# Fitting a nanobody to a YdhG-like domain

How can a binder cover aromatic rings and methionines while also satisfying the charged groups beside them? This site on a bacterial YdhG-like domain-containing protein poses that problem: burying nonpolar surface pays, but stripping water from a charge is costly without a new partner.

Target sequence: MKSDAHTVDDYLSELDPERKRILIAVRQFILNNLQPGFAEGMQYGMIGYYVPHSRYPAGYHCKPSEPLPFLSLASQKNYCSLYAMSLYSDADQLKAFQERWKQSGKKLNMGKSCIRFKQTDDLALDLIAEHLRAISVEDWIATYERLAKR

Starting nanobody: QVQLVESGGGSVQAGGSLRLSCAASGTVSDFFSVGWFRQAPGKEREGVAALIIPFDSTYYADSVKGRFTVSLDNAKNTVYLQMNSLKPEDTALYYCAAKELFIPRVFSPSRWDYWGQGTQVTVSA

Computed backbone of the complex, before any changes:
């Protein structure tokens, strides 16, 4: 759900206790696995992880006043959602990720734009961590520019 | 395979309004983006309006800004384009489009995965 909160802490304080607990756990997991240089803040009414304008002044071509998004985490009415922009930028990479997730034995509730979950145990956390640790700020900028040039 | 079907086109006098609809076979809110393009005879297909669904952000071509509104009705699984203050230069075949994955640029037709067959809008002086 879209929020008017200006800080991540304010966003989390709006949630009921069970949802707050779940998002705090996933937030900490993300922060533990992001490479240096990504920033955290509210973006599009969600918890955003992005390349700050200081590193990539052009920002997101669709809305340049917003920094280039990398990952978004949100509480929705019936589930939580994790939007992984780099994962969703390459169809072959996404397909391989989905196959490995299924091999982990966990059910994959994946829409076309996000991973959906109701509790942390729904997530193949090791697979997500591997993905996050593999991508530097510089890697994501290079990928984004290549995709935007097409 | 996703299917997109446009409706609501027709003929109207300048200054009039039309609302285009786009029905999808899959769940529309699961796409990263949905949008509208148009193509007049002898011209290239151009972007008109787009909605980036996770961000709830809308984008419009300068030529239609303030006159057209793109929206999504999740209950009806339908994308709309409300077209007001229509001009003869808005005459074109209008296409609904959808993108499954992250979209780096909204108005590049090559970046969109699924297309409808189009609905004709004709605006007479």
């Amino acid at each position: 759900m879209k929020s008017d909160a200006h800080t991540v802490d304010d966003y989390l304080s709006e949630l009921d206790p069970e949802r707050k607990r779940i998002l705090i756990a996933v937030r900490q997991f993300i922060l533990n696995n992001l490479q240096p240089g990504f920033a955290e803040g509210m973006q599009y009414g969600m918890i955003g992880y992005y390349v700050p304008h200081s590193r990539y002044p052009a920002g997101y071509h669709c809305k340049p006043s917003e920094p280039l998004p990398f990952l978004s985490l949100a509480s929705q009415k019936n589930y939580c959602s994790l939007y992984a922009m780099s994962l969703y930028s390459d169809a072959d990479q996404l397909k391989a990720f989905q196959e490995r997730w299924k091999q982990s034995g966990k059910k994959l509730n994946m829409g076309k734009s996000c991973i959906r979950f109701k509790q942390t145990d729904d997530l193949a956390l090791d697979l997500i961590a591997e993905h996050l640790r593999a991508i530097s700020v510089e890697d994501w900028i290079a990928t984004y520019e290549r995709l935007a040039k097409r | 395979q996703v299917q997109l079907v446009e409706s609501g086109g027709g003929s109207v006098q300048a200054g009039g309004s039309l609302r285009l609809s786009c029905a999808a076979s899959g769940t529309v809110s699961d796409f990263f983006s949905v949008g509208w393009f148009r193509q007049a005879p002898g011209k290239e297909r151009e972007g008109v309006a787009a909605l980036i669904i996770p961000f709830d952000s809308t984008y419009y071509a300068d030529s239609v800004k303030g006159r057209f509104t793109v929206s999504l009705d999740n209950a009806k699984n339908t994308v709309y384009l409300q077209m007001n203050s229509l001009k003869p230069e808005d005459t074109a075949l209008y296409y609904c489009a959808a993108k499954e994955l992250f979209i780096p640029r909204v108005f590049s037709p090559s970046r969109w995965d699924y297309w409808g067959q189009g609905t004709q809008v004709t605006v007479s002086a």

All structures and binding outcomes here are computed predictions, not measurements. Numbering runs sequentially along each chain, without an antibody scheme. Every replacement lies in one of the binder's recognition loops (CDR1, CDR2 or CDR3), and each mutant is compared with the baseline, the best design so far.

## D56T + R105P

Is binding up, down or flat after D56T + R105P? Down, by prediction, so the baseline stays.

In the baseline, CDR2's Asp56 only grazes target Lys2, while CDR3's Arg105 hydrogen-bonds to target His61 and rests against Ala148. The mutant cannot be placed reliably, so its contacts are unknown. Proline may restrict the loop, but neither replacement is tested alone.

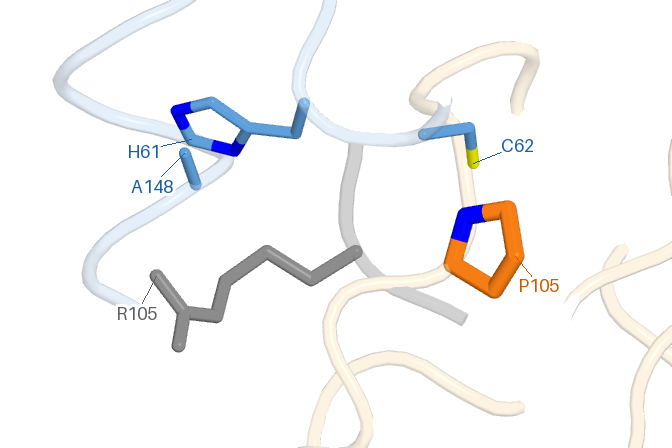
R105P is shown near target His61, Cys62 and Ala148, with the old side chain gray, the new one orange and target residues blue. In every panel, a dashed line is a polar contact in that particular model; only those that persist from model to model count as bonds in the text.

## P104A

Does P104A favour binding or disfavour it? It favours predicted binding, and this mutant becomes the baseline.

Like proline, alanine at this CDR3 position touches target Tyr144, Leu147 and Ala148 and hydrogen-bonds to Tyr144 through its backbone. Elsewhere, binder Phe102 gains target Leu147, while binder Phe31 loses target Lys112. The contacts do not clearly explain the gain.

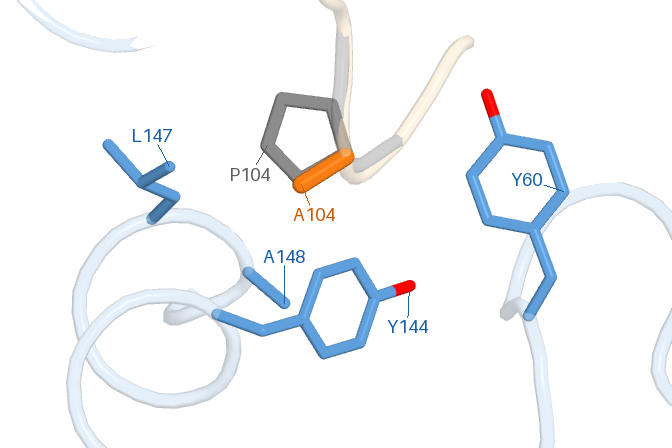
P104A is shown with target Tyr60, Tyr144, Leu147 and Ala148.

## L101G + R111Q

If the baseline acquires L101G + R111Q, which way does binding move? Upward, the model predicts, and both replacements carry forward.

In CDR3, Leu101 lies against target Tyr88 and Ala91; glycine trades that packing for a backbone-to-backbone hydrogen bond with target Lys112. Binder Phe102 also leaves target Tyr88 and meets Pro69. At binder position 111, the hydrogen bond moves from the backbone of target Lys149 to that of Leu147. Glycine's flexibility may help, as may removing a positive charge near target Arg150, but the credit cannot be divided.

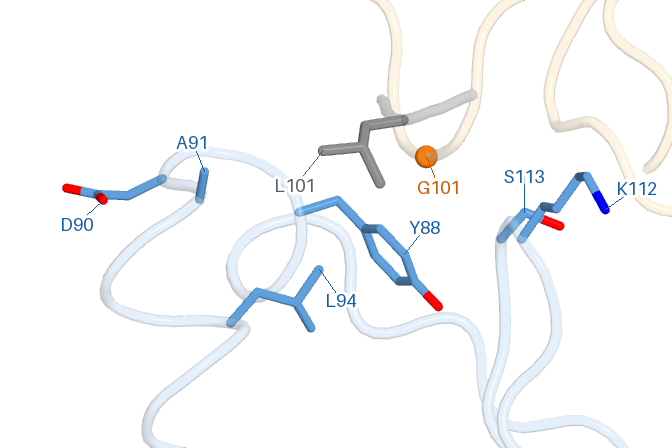
L101G is shown with target Tyr88, Ala91, Lys112 and their neighbours.

## F31M + D56L

What does F31M + D56L do to the interaction? It greatly loosens the modelled interaction, and neither replacement is kept.

CDR1's Phe31 leans on target Lys112, whereas methionine merely brushes Ser113. Binder Leu56 keeps aspartate's contact with target Lys2 and adds a backbone hydrogen bond. However, binder Phe32 loses target Met85 and Ser113, and binder Ile52 loses target Tyr60, suggesting a disturbance across both loops.

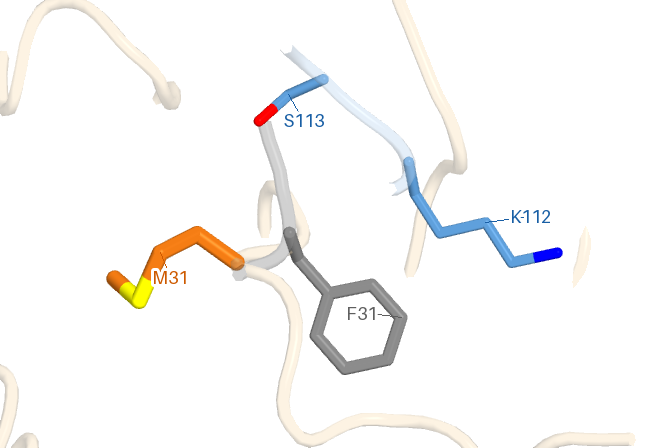
F31M is shown beside target Lys112 and Ser113.

## R105I

Up, down or flat: where is binding after R105I? About flat in the prediction, so the baseline keeps arginine.

Isoleucine loses the hydrogen bond to target His61 but preserves the current baseline's packing against His61 and Ala148. Nonpolar contact therefore seems sufficient at this CDR3 position.

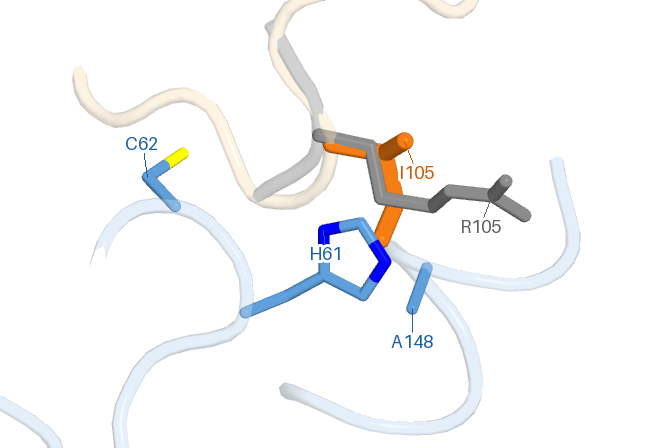
R105I is shown with target His61, Cys62 and Ala148.

## I52V + F55L

Is binding favoured or disfavoured by I52V + F55L? Strongly disfavoured, as computed, and the baseline stands.

Both CDR2 side chains shrink. Binder Ile52 contacts target Tyr60 and Cys62, while valine scarcely reaches Tyr60. Binder Phe55 nestles among target Tyr44, Met46, Tyr60, Pro69 and Met85, while leucine retains only the tyrosines. The pair probably leaves this hydrophobic patch underfilled.

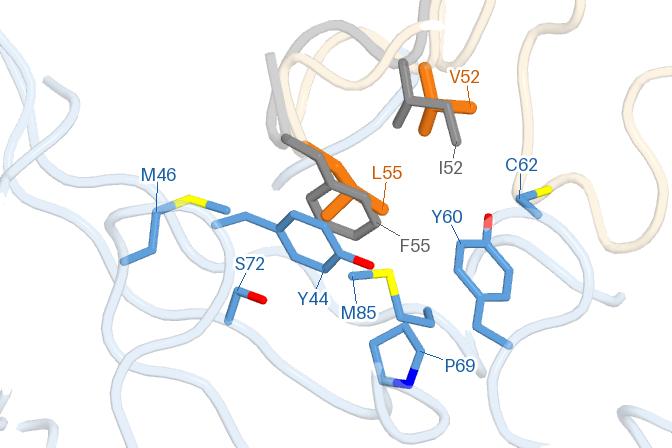
I52V + F55L is shown with target residues including Tyr44, Met46, Tyr60, Cys62 and Met85.

## D30Q

Suppose the baseline takes on D30Q: where does binding go? Downward, according to the model, so aspartate stays.

CDR1's Asp30 forms a salt bridge with target Arg116 and a backbone hydrogen bond to Ser113. Glutamine still touches target Lys112 but loses both polar links. Because this replacement stands alone, it suggests that a negative charge suits this basic patch.

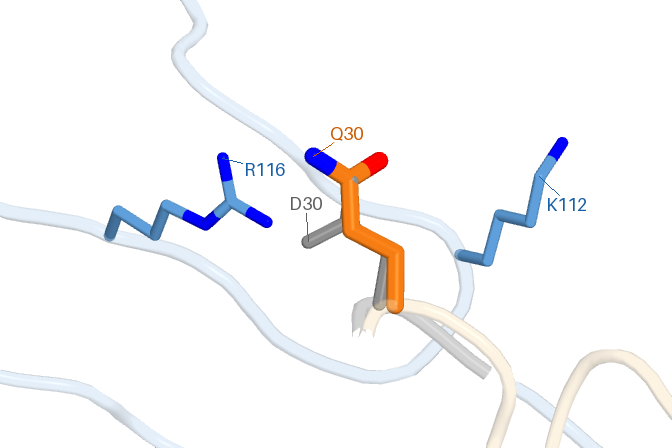
D30Q is shown near target Lys112 and Arg116.

## I52L + P54M

How does I52L + P54M affect the interaction? It is predicted to loosen it, leaving the baseline unchanged.

In CDR2, Leu52 keeps isoleucine's contacts with target Tyr60 and Cys62. Binder Pro54 touches target Tyr83, and methionine extends to Met46 and Met85 as well, while binder Phe32 loses target Met85. The longer side chain may displace a useful neighbour, although leucine's different branching could also matter.

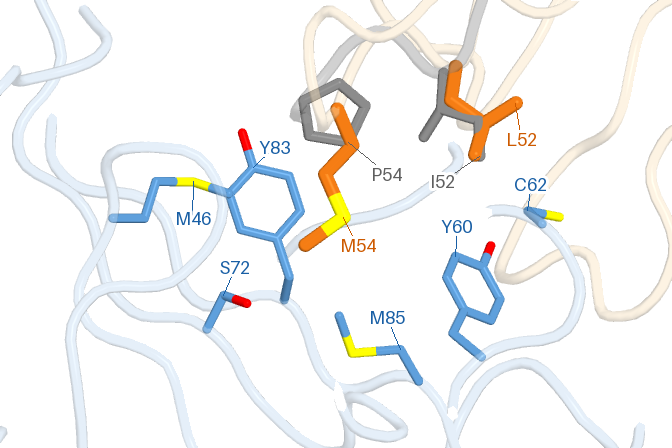
I52L + P54M is shown with target Met46, Tyr60, Cys62, Ser72, Tyr83 and Met85.

## P54L + R105K

After P54L + R105K, is binding up, down or flat? Far down in the prediction, and the mutant is dropped.

Binder Leu54 keeps target Tyr83, adds Met46 and makes a backbone hydrogen bond to Lys2. Binder Lys105 touches target His61 but lacks arginine's hydrogen bond and Ala148 contact. Backbone hydrogen bonds also vanish from binder Asp30 to target Ser113 and from binder Gly101 to target Lys112. Since position 105 tolerates isoleucine, bulk at 54 is a plausible but unproven cause.

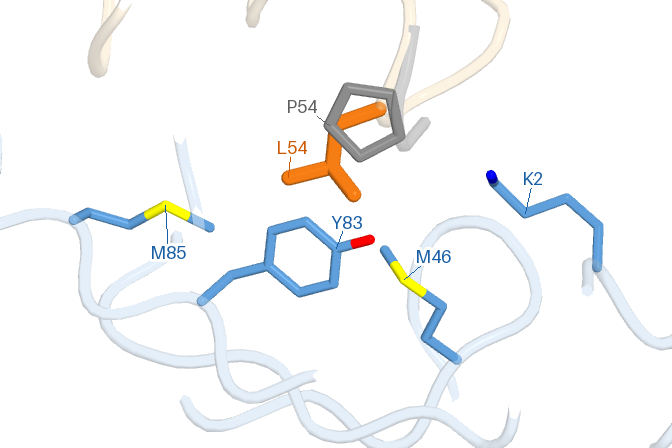
P54L is shown with target Lys2, Met46, Tyr83 and Met85.

## F55L

Does F55L alone favour binding or disfavour it? It heavily disfavours predicted binding, so phenylalanine remains.

Leucine again holds target Tyr44 and Tyr60 but loses Met46, Pro69 and Met85. In CDR3, Gly101 loses its bond to target Lys112, and binder Phe102 parts from target Pro69. Hydrophobicity alone appears insufficient: the broad, flat ring probably fills space that leucine cannot.

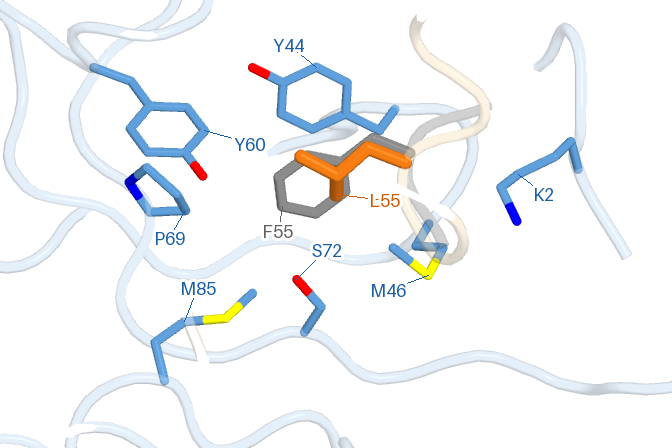
F55L is shown among target residues including Tyr44, Met46, Tyr60, Pro69 and Met85.

## F32L + Y59Q

If F32L + Y59Q enters the baseline, which direction does binding take? Steeply downward, as modelled, so neither is adopted.

CDR1's Phe32 spans target Met85 and Ser113, while leucine reaches only Ser113. CDR2's Gln59 keeps tyrosine's contact with target Cys62 and adds a hydrogen bond to its backbone. Binder Asp30, Phe31 and Gly101 all lose links to target Lys112 or Ser113. The ring at 32 may brace that region, but its effect is not isolated.

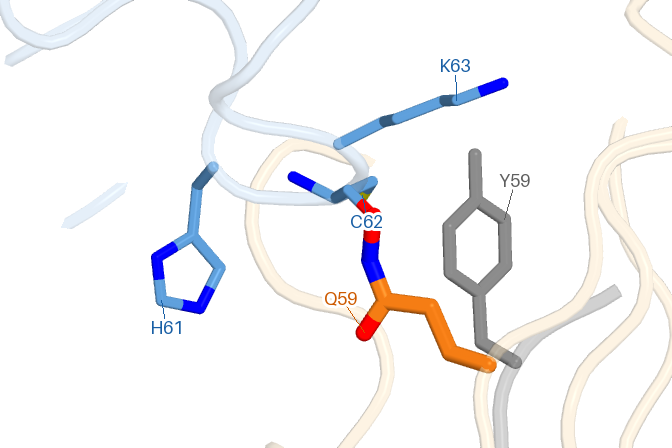
Y59Q is shown beside target His61, Cys62 and Lys63.

## S110D + Q111W

What happens to the interaction with S110D + Q111W? It loosens in the prediction, and the baseline holds.

CDR3's Ser110 hydrogen-bonds to the backbone of target Arg150, whereas aspartate finds no lasting partner. Binder Trp111 keeps glutamine's bond to the backbone of target Leu147 and adds packing against Leu147 and Arg150. Losing serine's hydroxyl may outweigh that packing, or tryptophan may itself fit poorly.

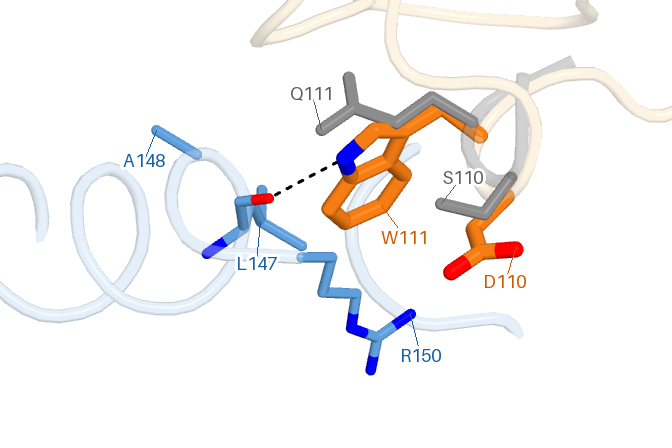
S110D + Q111W is shown with target Leu147, Ala148 and Arg150.

## F32P + F55M

Does F32P + F55M leave binding up, down or flat? Sharply down, the model predicts, so both phenylalanines stay.

Proline at binder position 32 gives up target Met85 and Ser113. Binder Met55 retains target Tyr44, Tyr60 and Pro69 and gains a backbone hydrogen bond to Lys2, but misses Met46 and Met85. Removing both rings probably leaves target Met85 poorly covered, and proline may also distort CDR1.

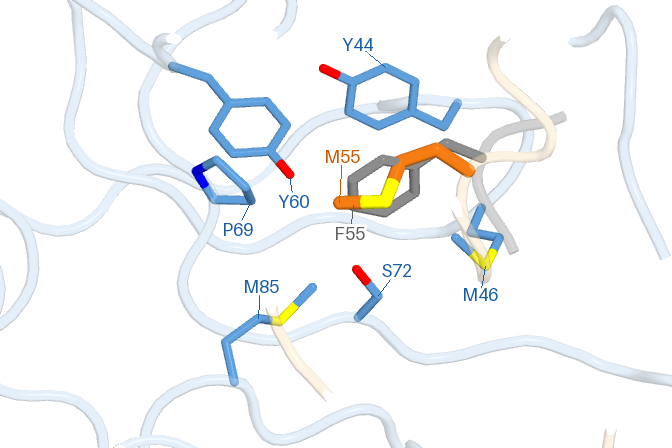
F55M is shown with target Tyr44, Met46, Tyr60, Pro69, Ser72 and Met85.

## P54V + A104P

Does P54V + A104P work for binding or against it? For it, by prediction, and this mutant becomes the baseline.

Binder Val54 touches target Tyr83 as proline does. The restored binder Pro104 matches alanine's contacts with target Tyr144, Leu147 and Ala148, including the backbone hydrogen bond. These unchanged contacts do not explain the gain. Alanine's earlier advantage hints that valine is responsible, but the preference at 104 may have shifted as CDR3 changed.

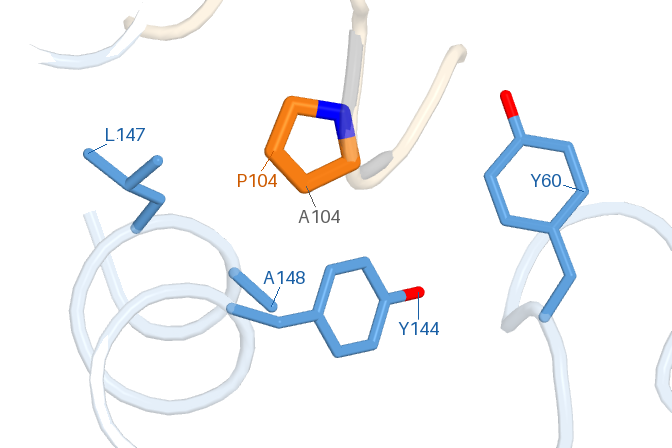
A104P is shown with target Tyr60, Tyr144, Leu147 and Ala148.

## F55L + F102T

Should the baseline acquire F55L + F102T, which way does binding move? Far downward, as computed, and the baseline is retained.

Binder Phe55 and Phe102 share target Tyr60, Pro69 and Met85, and the CDR3 ring also reaches target Trp140 and Tyr144. No dependable arrangement emerges for the mutant. Small, polar threonine probably covers this surface poorly, but F55L is already very damaging alone, so threonine's share is unknown.

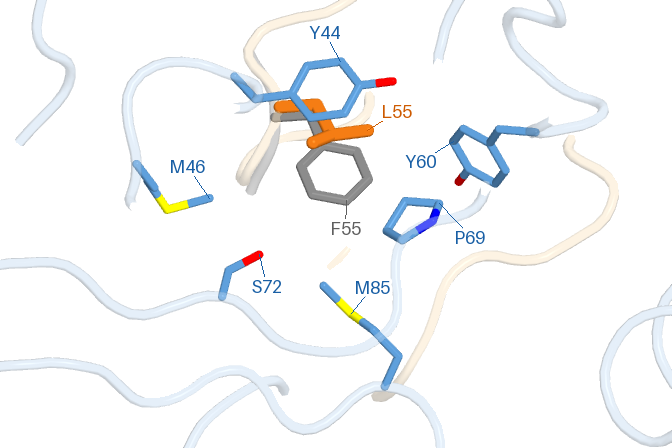
F55L is shown with the mutant laid onto the earlier design's pose, near target Tyr44, Met46, Tyr60, Pro69 and Met85.

## The resulting design

The best design overall carries P54V + L101G + R111Q, with position 104 back at proline. It is predicted to bind far better than the start, and its interface is modelled with confidence.

Final sequence: QVQLVESGGGSVQAGGSLRLSCAASGTVSDFFSVGWFRQAPGKEREGVAALIIVFDSTYYADSVKGRFTVSLDNAKNTVYLQMNSLKPEDTALYYCAAKEGFIPRVFSPSQWDYWGQGTQVTVSA

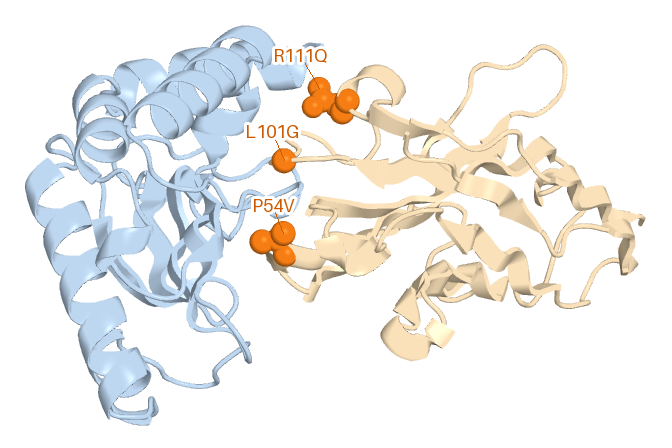
The whole final complex is shown with the target pale blue, the binder pale orange and side chains that differ from the start as orange spheres.

## What this target wants from a binder

The predictions favour an aromatic core, with binder Phe32, Phe55 and Phe102 gathered around target Met85. The evidence is firmest for Phe55, the only one replaced alone. Beside that core, they favour an acidic binder Asp30 facing target Arg116 and, less certainly, keeping binder Phe31 and Ile52 for packing.

In CDR3, the favoured combination is flexible Gly101 and neutral Gln111, which, like Ser110, hydrogen-bond to the target's backbone. Binder position 104 accommodates alanine or proline, and 105 arginine or isoleucine. Compact valine appears to suit position 54, where leucine and methionine occur only in losing pairs.

The predictions argue against shrinking the core rings, neutralising binder Asp30, or adding bulk merely to touch more of the target, since new contacts often come with losses elsewhere.